The binding site on this target, the cytochrome b6-f complex iron-sulfur subunit from Erysipelotrichales, poses a mixed chemical problem. Its strands and loops present tyrosines and aliphatic side chains among lysines and arginines, so a binder must cover nonpolar surface while accommodating hydroxyl groups and positive charges. All structures and binding outcomes here are computed predictions, not measurements.

Target sequence: MIKNRILATKELKLNCNQGKVIRYQGRLVAIYKDSQKRYFYFSPYCPHLKCVIEFNEKDQTWNCPCHGSIFDCYGHLVSGPSTKPLKRY

Starting nanobody (VHH): QVQLQESGGGLVQAGGSLRLSCTTSGRTSSILDVSWFRQAPGEEREFVGAIIPVIDDTDYADSVKGRFTISRDNAKNTFYLQMNSLKTEDTAVYYCAARVLRRRPSPGDLRYWGQGTQVTVSS

Structure prediction before any mutation:
């Protein structure tokens, strides 16, 4: 059965200062491209209760939508309730 | 675990072309990216370019942009660095390196490195 995912006809591009959570090898991974075009990979699960994080381009932060933890674009903890940074690959 | 092996280095005249190969083995399906670096004697290792298959992207250092191209042969688990319009400044040992999606993340960047291949560009 062919799913109507548009067969990935849209190209998703990662611009500088952007982060995305993507599916790779059956797993989710958070990926960030900085202004120097370097790539960083994180576990997308907030250490608090494992909600999947989202990237906020305006603030350049990873935000947990469940309980409001905030991490900087390199995964360092900015504010809780998480007490730990994002895990890196 | 992933192993990388570079090949294809050698001596080439300025203006010439050379293609390097980076053959991967082991758990190659978990590769997140492959990067090429180079190091000339007495200098620090320098980023050349990368291919990031998960987002279908490539990127290059300004010094090689337009002259070097990274590509991939999925069937052969091999990544290529095509080097055109070579300059004597491109003389270096070239390394490929990979990051992988491990079962458990680690506290830092962890790259698996090849042993390097010498490229010498003569005038």
């Amino acid at each position: 059965m062919i799913k109507n995912r548009i067969l990935a006809t849209k190209e998703l591009k990662l611009n500088c200062n952007q982060g995305k959570v993507i599916r790779y090898q059956g797993r989710l991974v958070a990926i960030y491209k900085d202004s120097q075009k370097r790539y960083f990979y994180f576990s997308p699960y907030c250490p608090h209760l494992k909600c999947v994080i989202e990237f906020n381009e305006k603030d350049q932060t990873w935000n947990c939508p469940c309980h409001g933890s905030i991490f900087d674009c390199y995964g360092h903890l900015v504010s809780g309730p998480s007490t730990k940074p994002l895990k890196r690959y | 675990q992933v192993q990388l092996q570079e090949s294809g280095g050698g001596l080439v005249q300025a203006g010439g072309s050379l293609r390097l190969s980076c053959t991967t083995s082991g758990r190659t399906s978990s590769i997140l990216d492959v990067s090429w670096f180079r190091q000339a004697p007495g200098e620090e290792r320098e980023f050349v370019g990368a291919i990031i298959p998960v987002i279908d992207d490539t990127d290059y250092a300004d010094s090689v942009k337009g002259r070097f191209t990274i590509s991939r042969d999925n069937a052969k688990n091999t990544f290529y660095l095509q080097m055109n319009s070579l300059k004597t400044e491109d003389t270096a040992v070239y390394y490929c390196a990979a990051r992988v999606l491990r079962r458990r993340p680690s506290p830092g960047d962890l790259r698996y490195w090849g042993q390097g291949t010498q490229v010498t560009v003569s005038s």

Numbering runs sequentially along each chain, not by an antibody scheme. Each step makes one edit to the reference, the best binder so far.

Step 1 makes Asp57Met in CDR2, where the aspartate forms a salt bridge with target Lys33 and a hydrogen bond to target Tyr39. Predicted affinity stands above that of the starting design, and the variant becomes the reference. The methionine only grazes target Leu14, Lys33 and Tyr39, while binder Asp59 leaves target Lys37 and takes over the polar contacts. One carboxylate may suffice here, with a second merely adding a cost in shedding water.

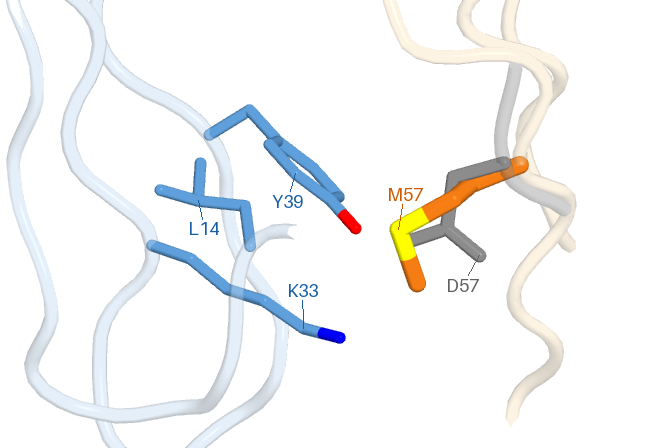
Asp57Met, with the old side chain in gray, the new one in orange and target Leu14, Lys33 and Tyr39 in blue. Each close-up shows one of several predicted models, with close polar atoms joined by dashes; the text follows the consensus of the predictions, so the two can differ.

Step 2, Asp59Tyr, replaces the CDR2 aspartate now bonded to target Lys33 and Tyr39. The edit is predicted to disfavor binding and is dropped. The tyrosine rests against target Tyr39 without either polar bond. Binder Val54 gains contact with target Thr9, but binder Ile55 loses target Leu14. Aromatic packing apparently cannot replace a charge partner for the lysine.

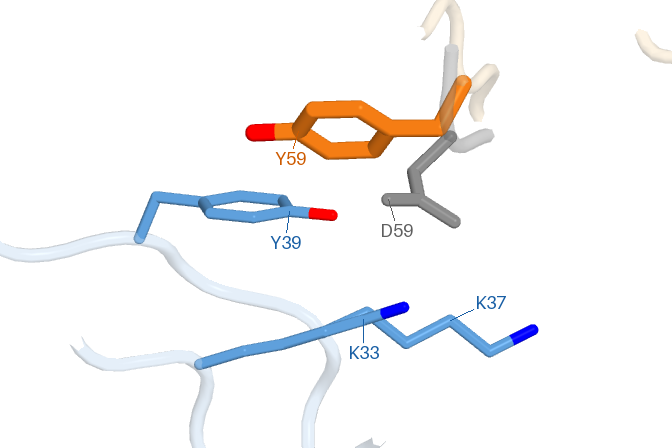
Asp59Tyr beside target Lys33, Lys37 and Tyr39.

Step 3 introduces Val54Pro in CDR2, where the valine lies against target Ile22 and Tyr24. This is expected to weaken binding greatly, so the reference stands. The variant cannot be placed reliably on the target. A second proline directly after binder Pro53 may force the loop out of a shape that fits.

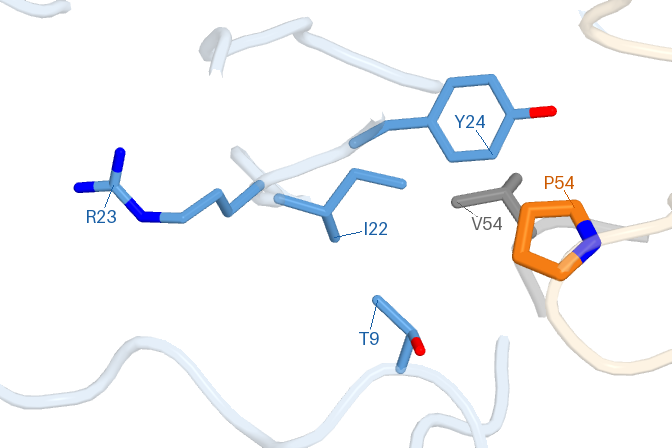
Val54Pro laid onto the earlier pose, with target Thr9, Ile22, Arg23 and Tyr24.

Step 4, Ile55His, changes a CDR2 residue that contacts target Leu14 and Tyr39. Computed affinity falls below that of the reference, and isoleucine stays. The histidine touches target Leu12 and hydrogen-bonds to target Tyr39, while binder Asp59 loses its bonds to target Lys33 and Tyr39. The Arg27 residues of the two chains also draw close. A polar ring probably suits this leucine-lined patch poorly and disturbs the neighboring bonds.

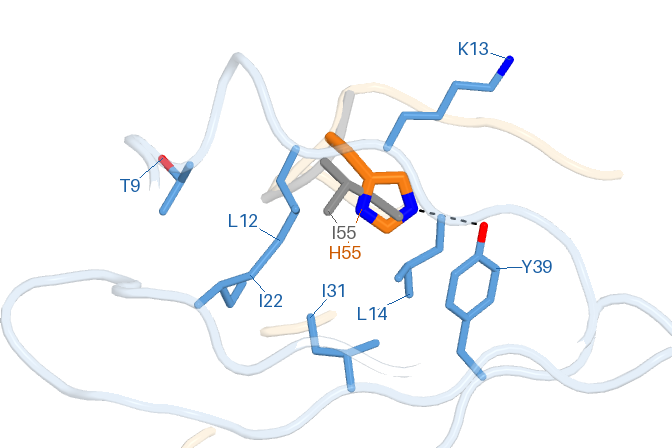
Ile55His among target Leu12, Leu14, Ile22, Ile31 and Tyr39.

Step 5 makes Asp33Ile in CDR1, where the aspartate lies against target Tyr41 and hydrogen-bonds to it. As modelled, the edit strongly disfavors binding and is discarded. No dependable pose emerges. Isoleucine cannot accept a side-chain hydrogen bond from the tyrosine hydroxyl, which may remove an anchor of the interface.

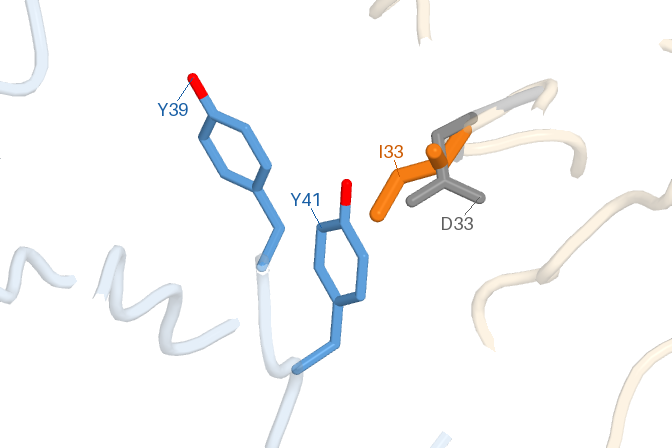
Asp33Ile laid onto the earlier pose, with target Tyr39 and Tyr41.

Step 6 makes Leu101Pro in CDR3. The leucine nestles among target Arg27, Val29 and Tyr89, and its backbone hydrogen-bonds to that arginine. Binding is expected to be far weaker, and the reference is unchanged. The binder's placement becomes uncertain. Proline is shorter than leucine and restricts the backbone, so it plausibly compromises both packing and loop geometry.

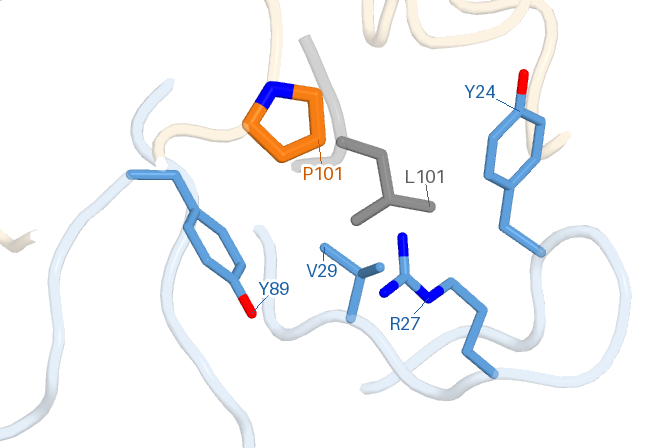
Leu101Pro with target Tyr24, Arg27, Val29 and Tyr89.

Step 7, Arg102Trp, replaces a CDR3 arginine that hydrogen-bonds to the backbone of target Arg88, leans on target Tyr89 and bonds through its own backbone to target Arg27. Predicted affinity is lower than that of the reference, so the arginine remains. Tryptophan keeps only the backbone bond to target Arg27. The rigid indole seems unable to reproduce the reach and hydrogen bonding of the flexible arginine.

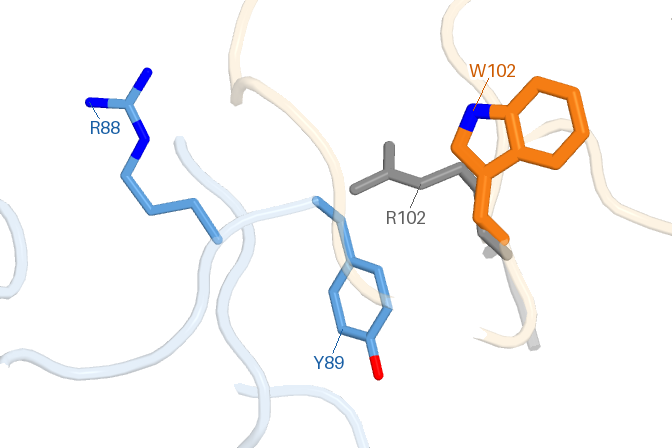
Arg102Trp beside target Arg88 and Tyr89.

Step 8 introduces Leu32Arg in CDR1, where the leucine sits among target Tyr24, Tyr41 and Tyr89. The edit is predicted to disfavor binding heavily and is set aside. The complex has no well-defined arrangement. A likely cause is the burial of a long, charged side chain in an aromatic hollow on an already basic surface.

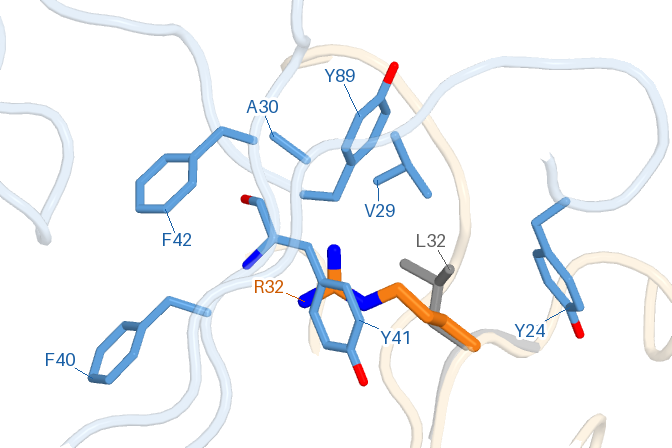
Leu32Arg laid onto the earlier pose, with target residues including Tyr24, Val29, Tyr41 and Tyr89.

Step 9, Pro53Leu, alters a CDR2 proline that has no persistent contact with the target. The edit is expected to improve binding and joins Asp57Met in the reference. The leucine meets target Tyr24, and binder Val54 gains contact with target Ile31 and Tyr41, although the backbone bond from binder Ser29 to target Gln25 disappears. Added nonpolar surface and a freer backbone may let the loop settle more closely.

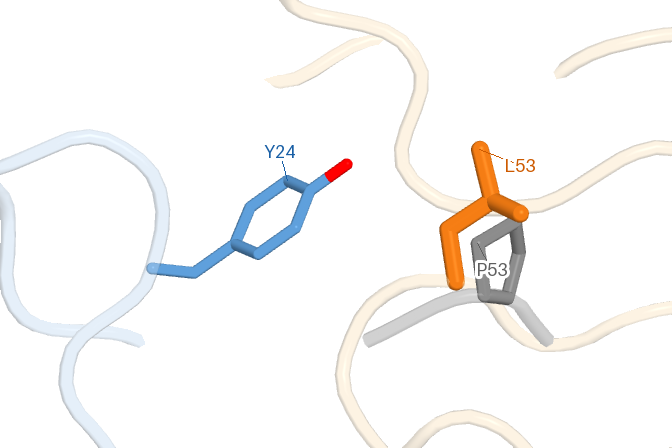
Pro53Leu beside target Tyr24.

Step 10 makes Ile31Asp in CDR1, at a residue whose backbone hydrogen-bonds to target Tyr24. Modelled affinity stands far below that of the reference, and the edit is not kept. The binder adopts a different pose, in which the aspartate finds no lasting partner. Aspartate could in principle make the same backbone bond, so the isoleucine side chain may serve to hold the loop in position.

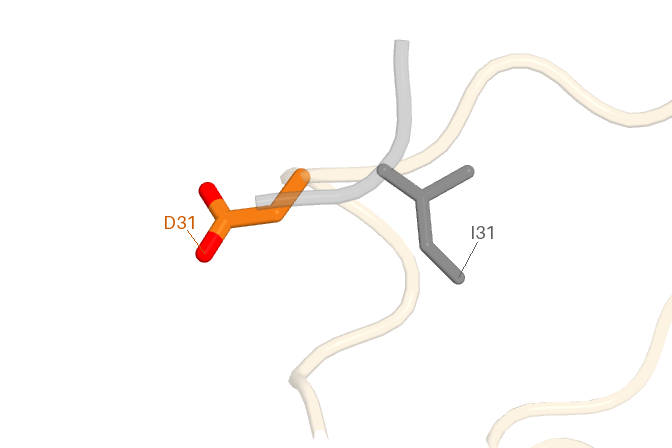
Ile31Asp, with the earlier binder laid onto the variant's pose.

Step 11, Ile55Arg, returns to the CDR2 isoleucine, which now contacts target Leu14, Ile31 and Tyr39. In the prediction it strongly disfavors binding, and the reference holds. The arginine retains only target Ile31, and binder Asp59 loses its hydrogen bond to target Tyr39. Together with the histidine result, this suggests that the patch prefers an aliphatic side chain to a polar or charged one.

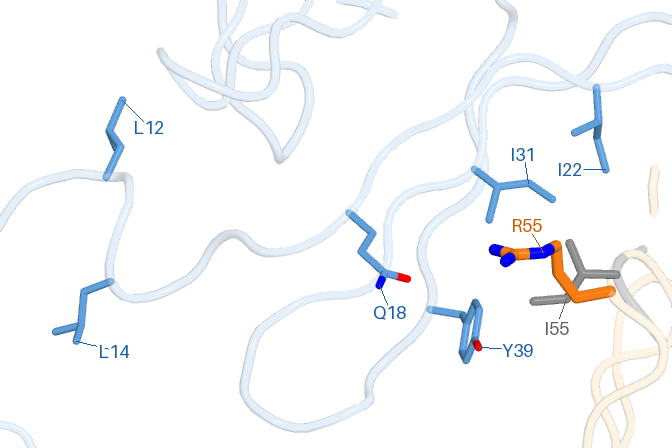
Ile55Arg among target Leu12, Leu14, Gln18, Ile22, Ile31 and Tyr39.

Step 12 makes Asp33Leu at the CDR1 aspartate, still hydrogen-bonded to target Tyr41 and resting against it. The edit is expected to weaken binding sharply and is dropped. As with isoleucine, no reliable pose is found. Two differently branched hydrophobic residues fare alike, which points to loss of the carboxylate as the likely cause.

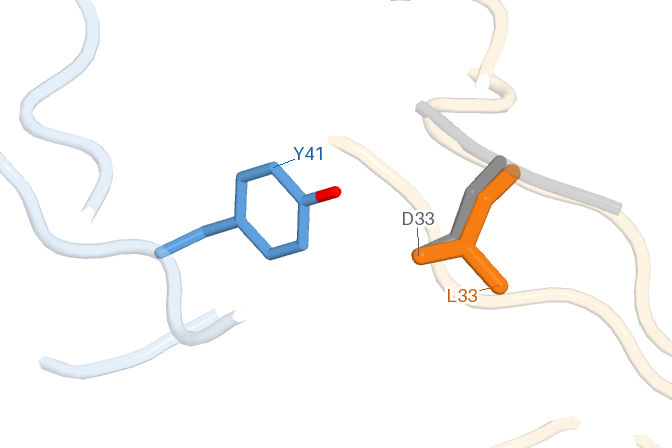
Asp33Leu beside target Tyr41.

Step 13, Leu101Ser, replaces the CDR3 leucine packed against target Arg27, Val29 and Tyr89. Computed affinity lies below that of the reference, so leucine is retained. The serine makes no stable contact and the pose shifts. Binder Phe47, Ala50 and Ile52 pick up target Lys37, Tyr39 and Leu12, respectively, while CDR1 loses contacts with target Tyr24 and Tyr41. Serine lacks proline's backbone constraint, so the nonpolar bulk of leucine probably matters in itself.

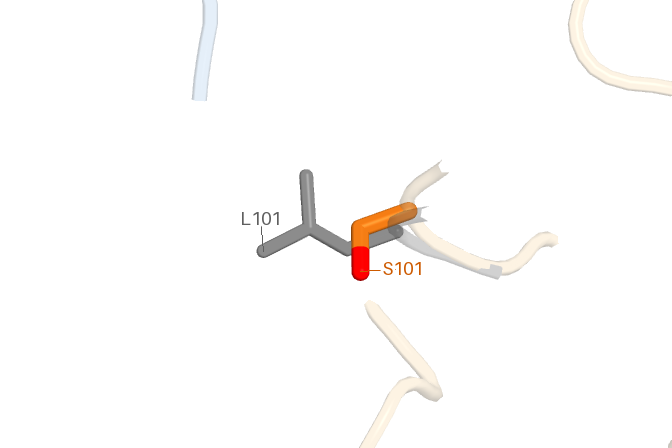
Leu101Ser, with the earlier binder laid onto the variant's pose.

Step 14 introduces Leu110Ile at a CDR3 position without sustained target contact. The edit is predicted to favor binding and is carried into the reference. The isoleucine just brushes target Tyr89, and binder Ile55 loses its contact with target Ile31. These small changes do not explain the gain.

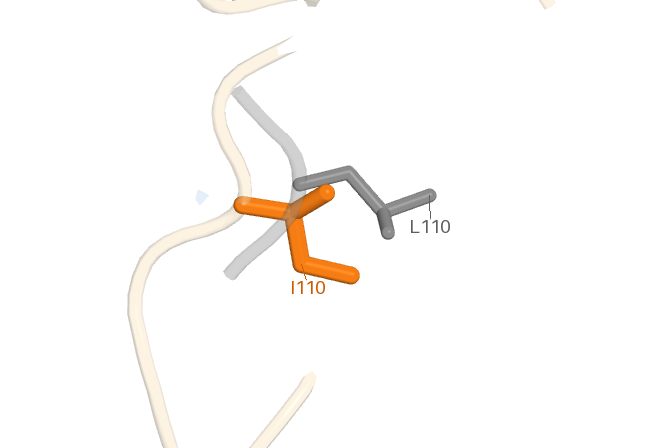
Leu110Ile in close-up.

Step 15, Ser30Thr, changes a CDR1 serine in marginal contact with target Tyr24. It is expected to leave binding about as it is, and the reference keeps serine. The threonine has no consistent target contact, and the Arg27 residues of binder and target are no longer close. The position appears too peripheral for an added methyl group to matter.

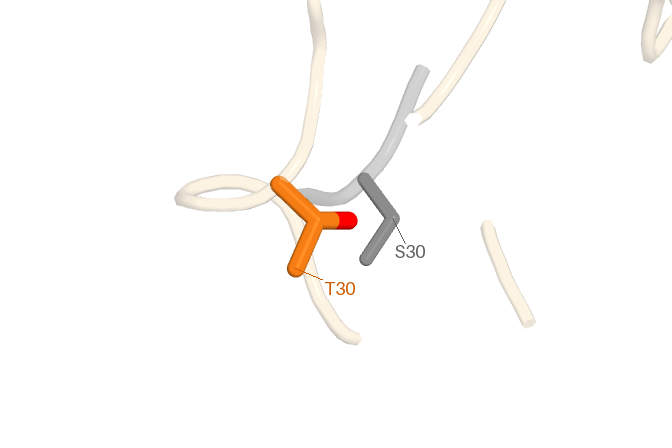
Ser30Thr in close-up.

Step 16 makes Met57Val in CDR2, where the methionine now lies against target Lys13. Predicted affinity is roughly level with that of the reference, which retains methionine. The valine only skims target Tyr39. The similar showing of two unlike neutral side chains suggests that the gain in step 1 owes more to removing aspartate than to any particular methionine contact.

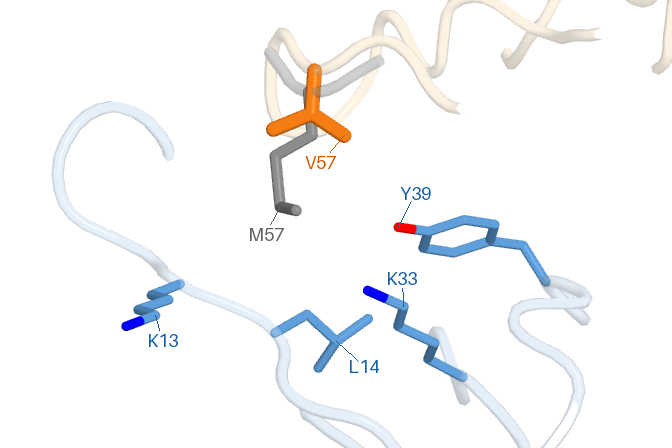
Met57Val with target Lys13, Leu14, Lys33 and Tyr39.

Step 17, Arg99Tyr, replaces a CDR3 arginine that hydrogen-bonds to the backbone of target Tyr39 and lies against target Tyr41. The edit is computed to disfavor binding strongly and is not adopted. The tyrosine still touches target Tyr41 and bonds to target Arg88 and the backbone of target Tyr89, but the pose shifts. New contacts form with target Lys37 and Leu12, while binder Asp33 loses its packing against target Tyr41 and binder Leu101 its backbone bond to target Arg27. The arginine's bond to the target backbone probably helps align the whole interface.

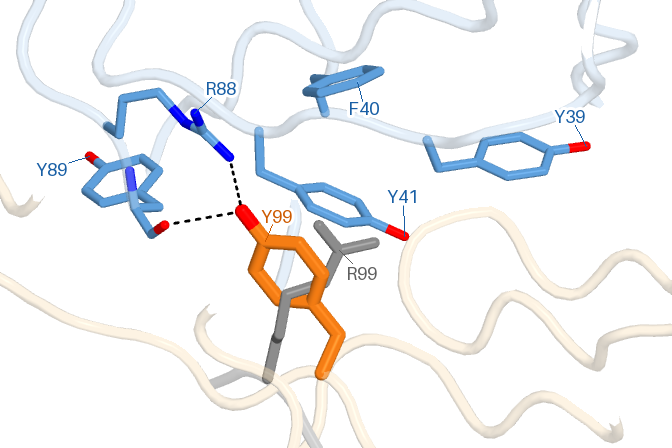
Arg99Tyr among target Tyr39, Phe40, Tyr41, Arg88 and Tyr89.

The best design overall carries Pro53Leu, Asp57Met and Leu110Ile. It is predicted to bind far better than the starting nanobody, and its interface is modelled with confidence.

Final sequence: QVQLQESGGGLVQAGGSLRLSCTTSGRTSSILDVSWFRQAPGEEREFVGAIILVIDMTDYADSVKGRFTISRDNAKNTFYLQMNSLKTEDTAVYYCAARVLRRRPSPGDIRYWGQGTQVTVSS

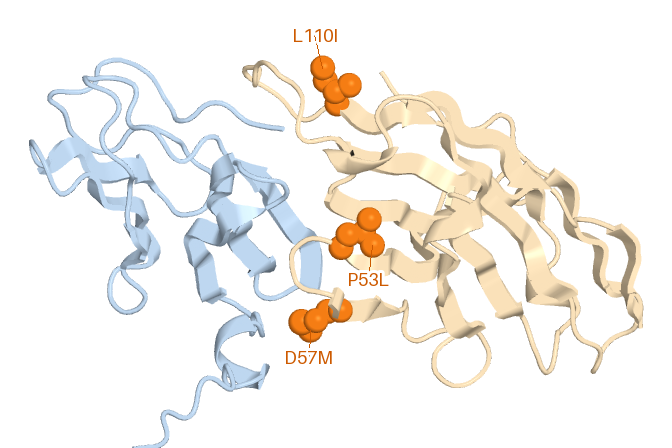
The whole final complex, with the target in pale blue, the binder in pale orange and the side chains that differ from the start as orange spheres.

For this target, the predictions favor a binder that covers the tyrosine-rich surface with aliphatic side chains. Binder Leu32 lies on target Tyr24 and Tyr41, binder Val54 on target Ile22 and Tyr24, binder Ile55 on target Leu14 and Tyr39, and binder Leu101 on target Arg27, Val29 and Tyr89. Around this packing they favor specific polar partners: binder Asp33 for target Tyr41, binder Asp59 for target Lys33 and Tyr39, and binder Arg99 and Arg102 for the target backbone at Tyr39 and Arg88, respectively. Binder Ile52, Pro105, Ser106 and Asp109 also make contacts, but no edit tests them.

The predicted gains come from binder positions beside these main contacts. Position 57 does better with a neutral, nonpolar residue, with methionine and valine about equal. Position 53 prefers leucine to proline, although its contact with target Tyr24 does not persist in the final model, and position 110 prefers isoleucine for reasons that remain unclear. Within the binder, the predictions argue against proline at 54 or 101, charged or polar replacements for the aliphatic residues at 31, 32, 55 and 101, hydrophobic replacements for Asp33, and aromatic rings in place of the charged side chains at 59, 99 and 102.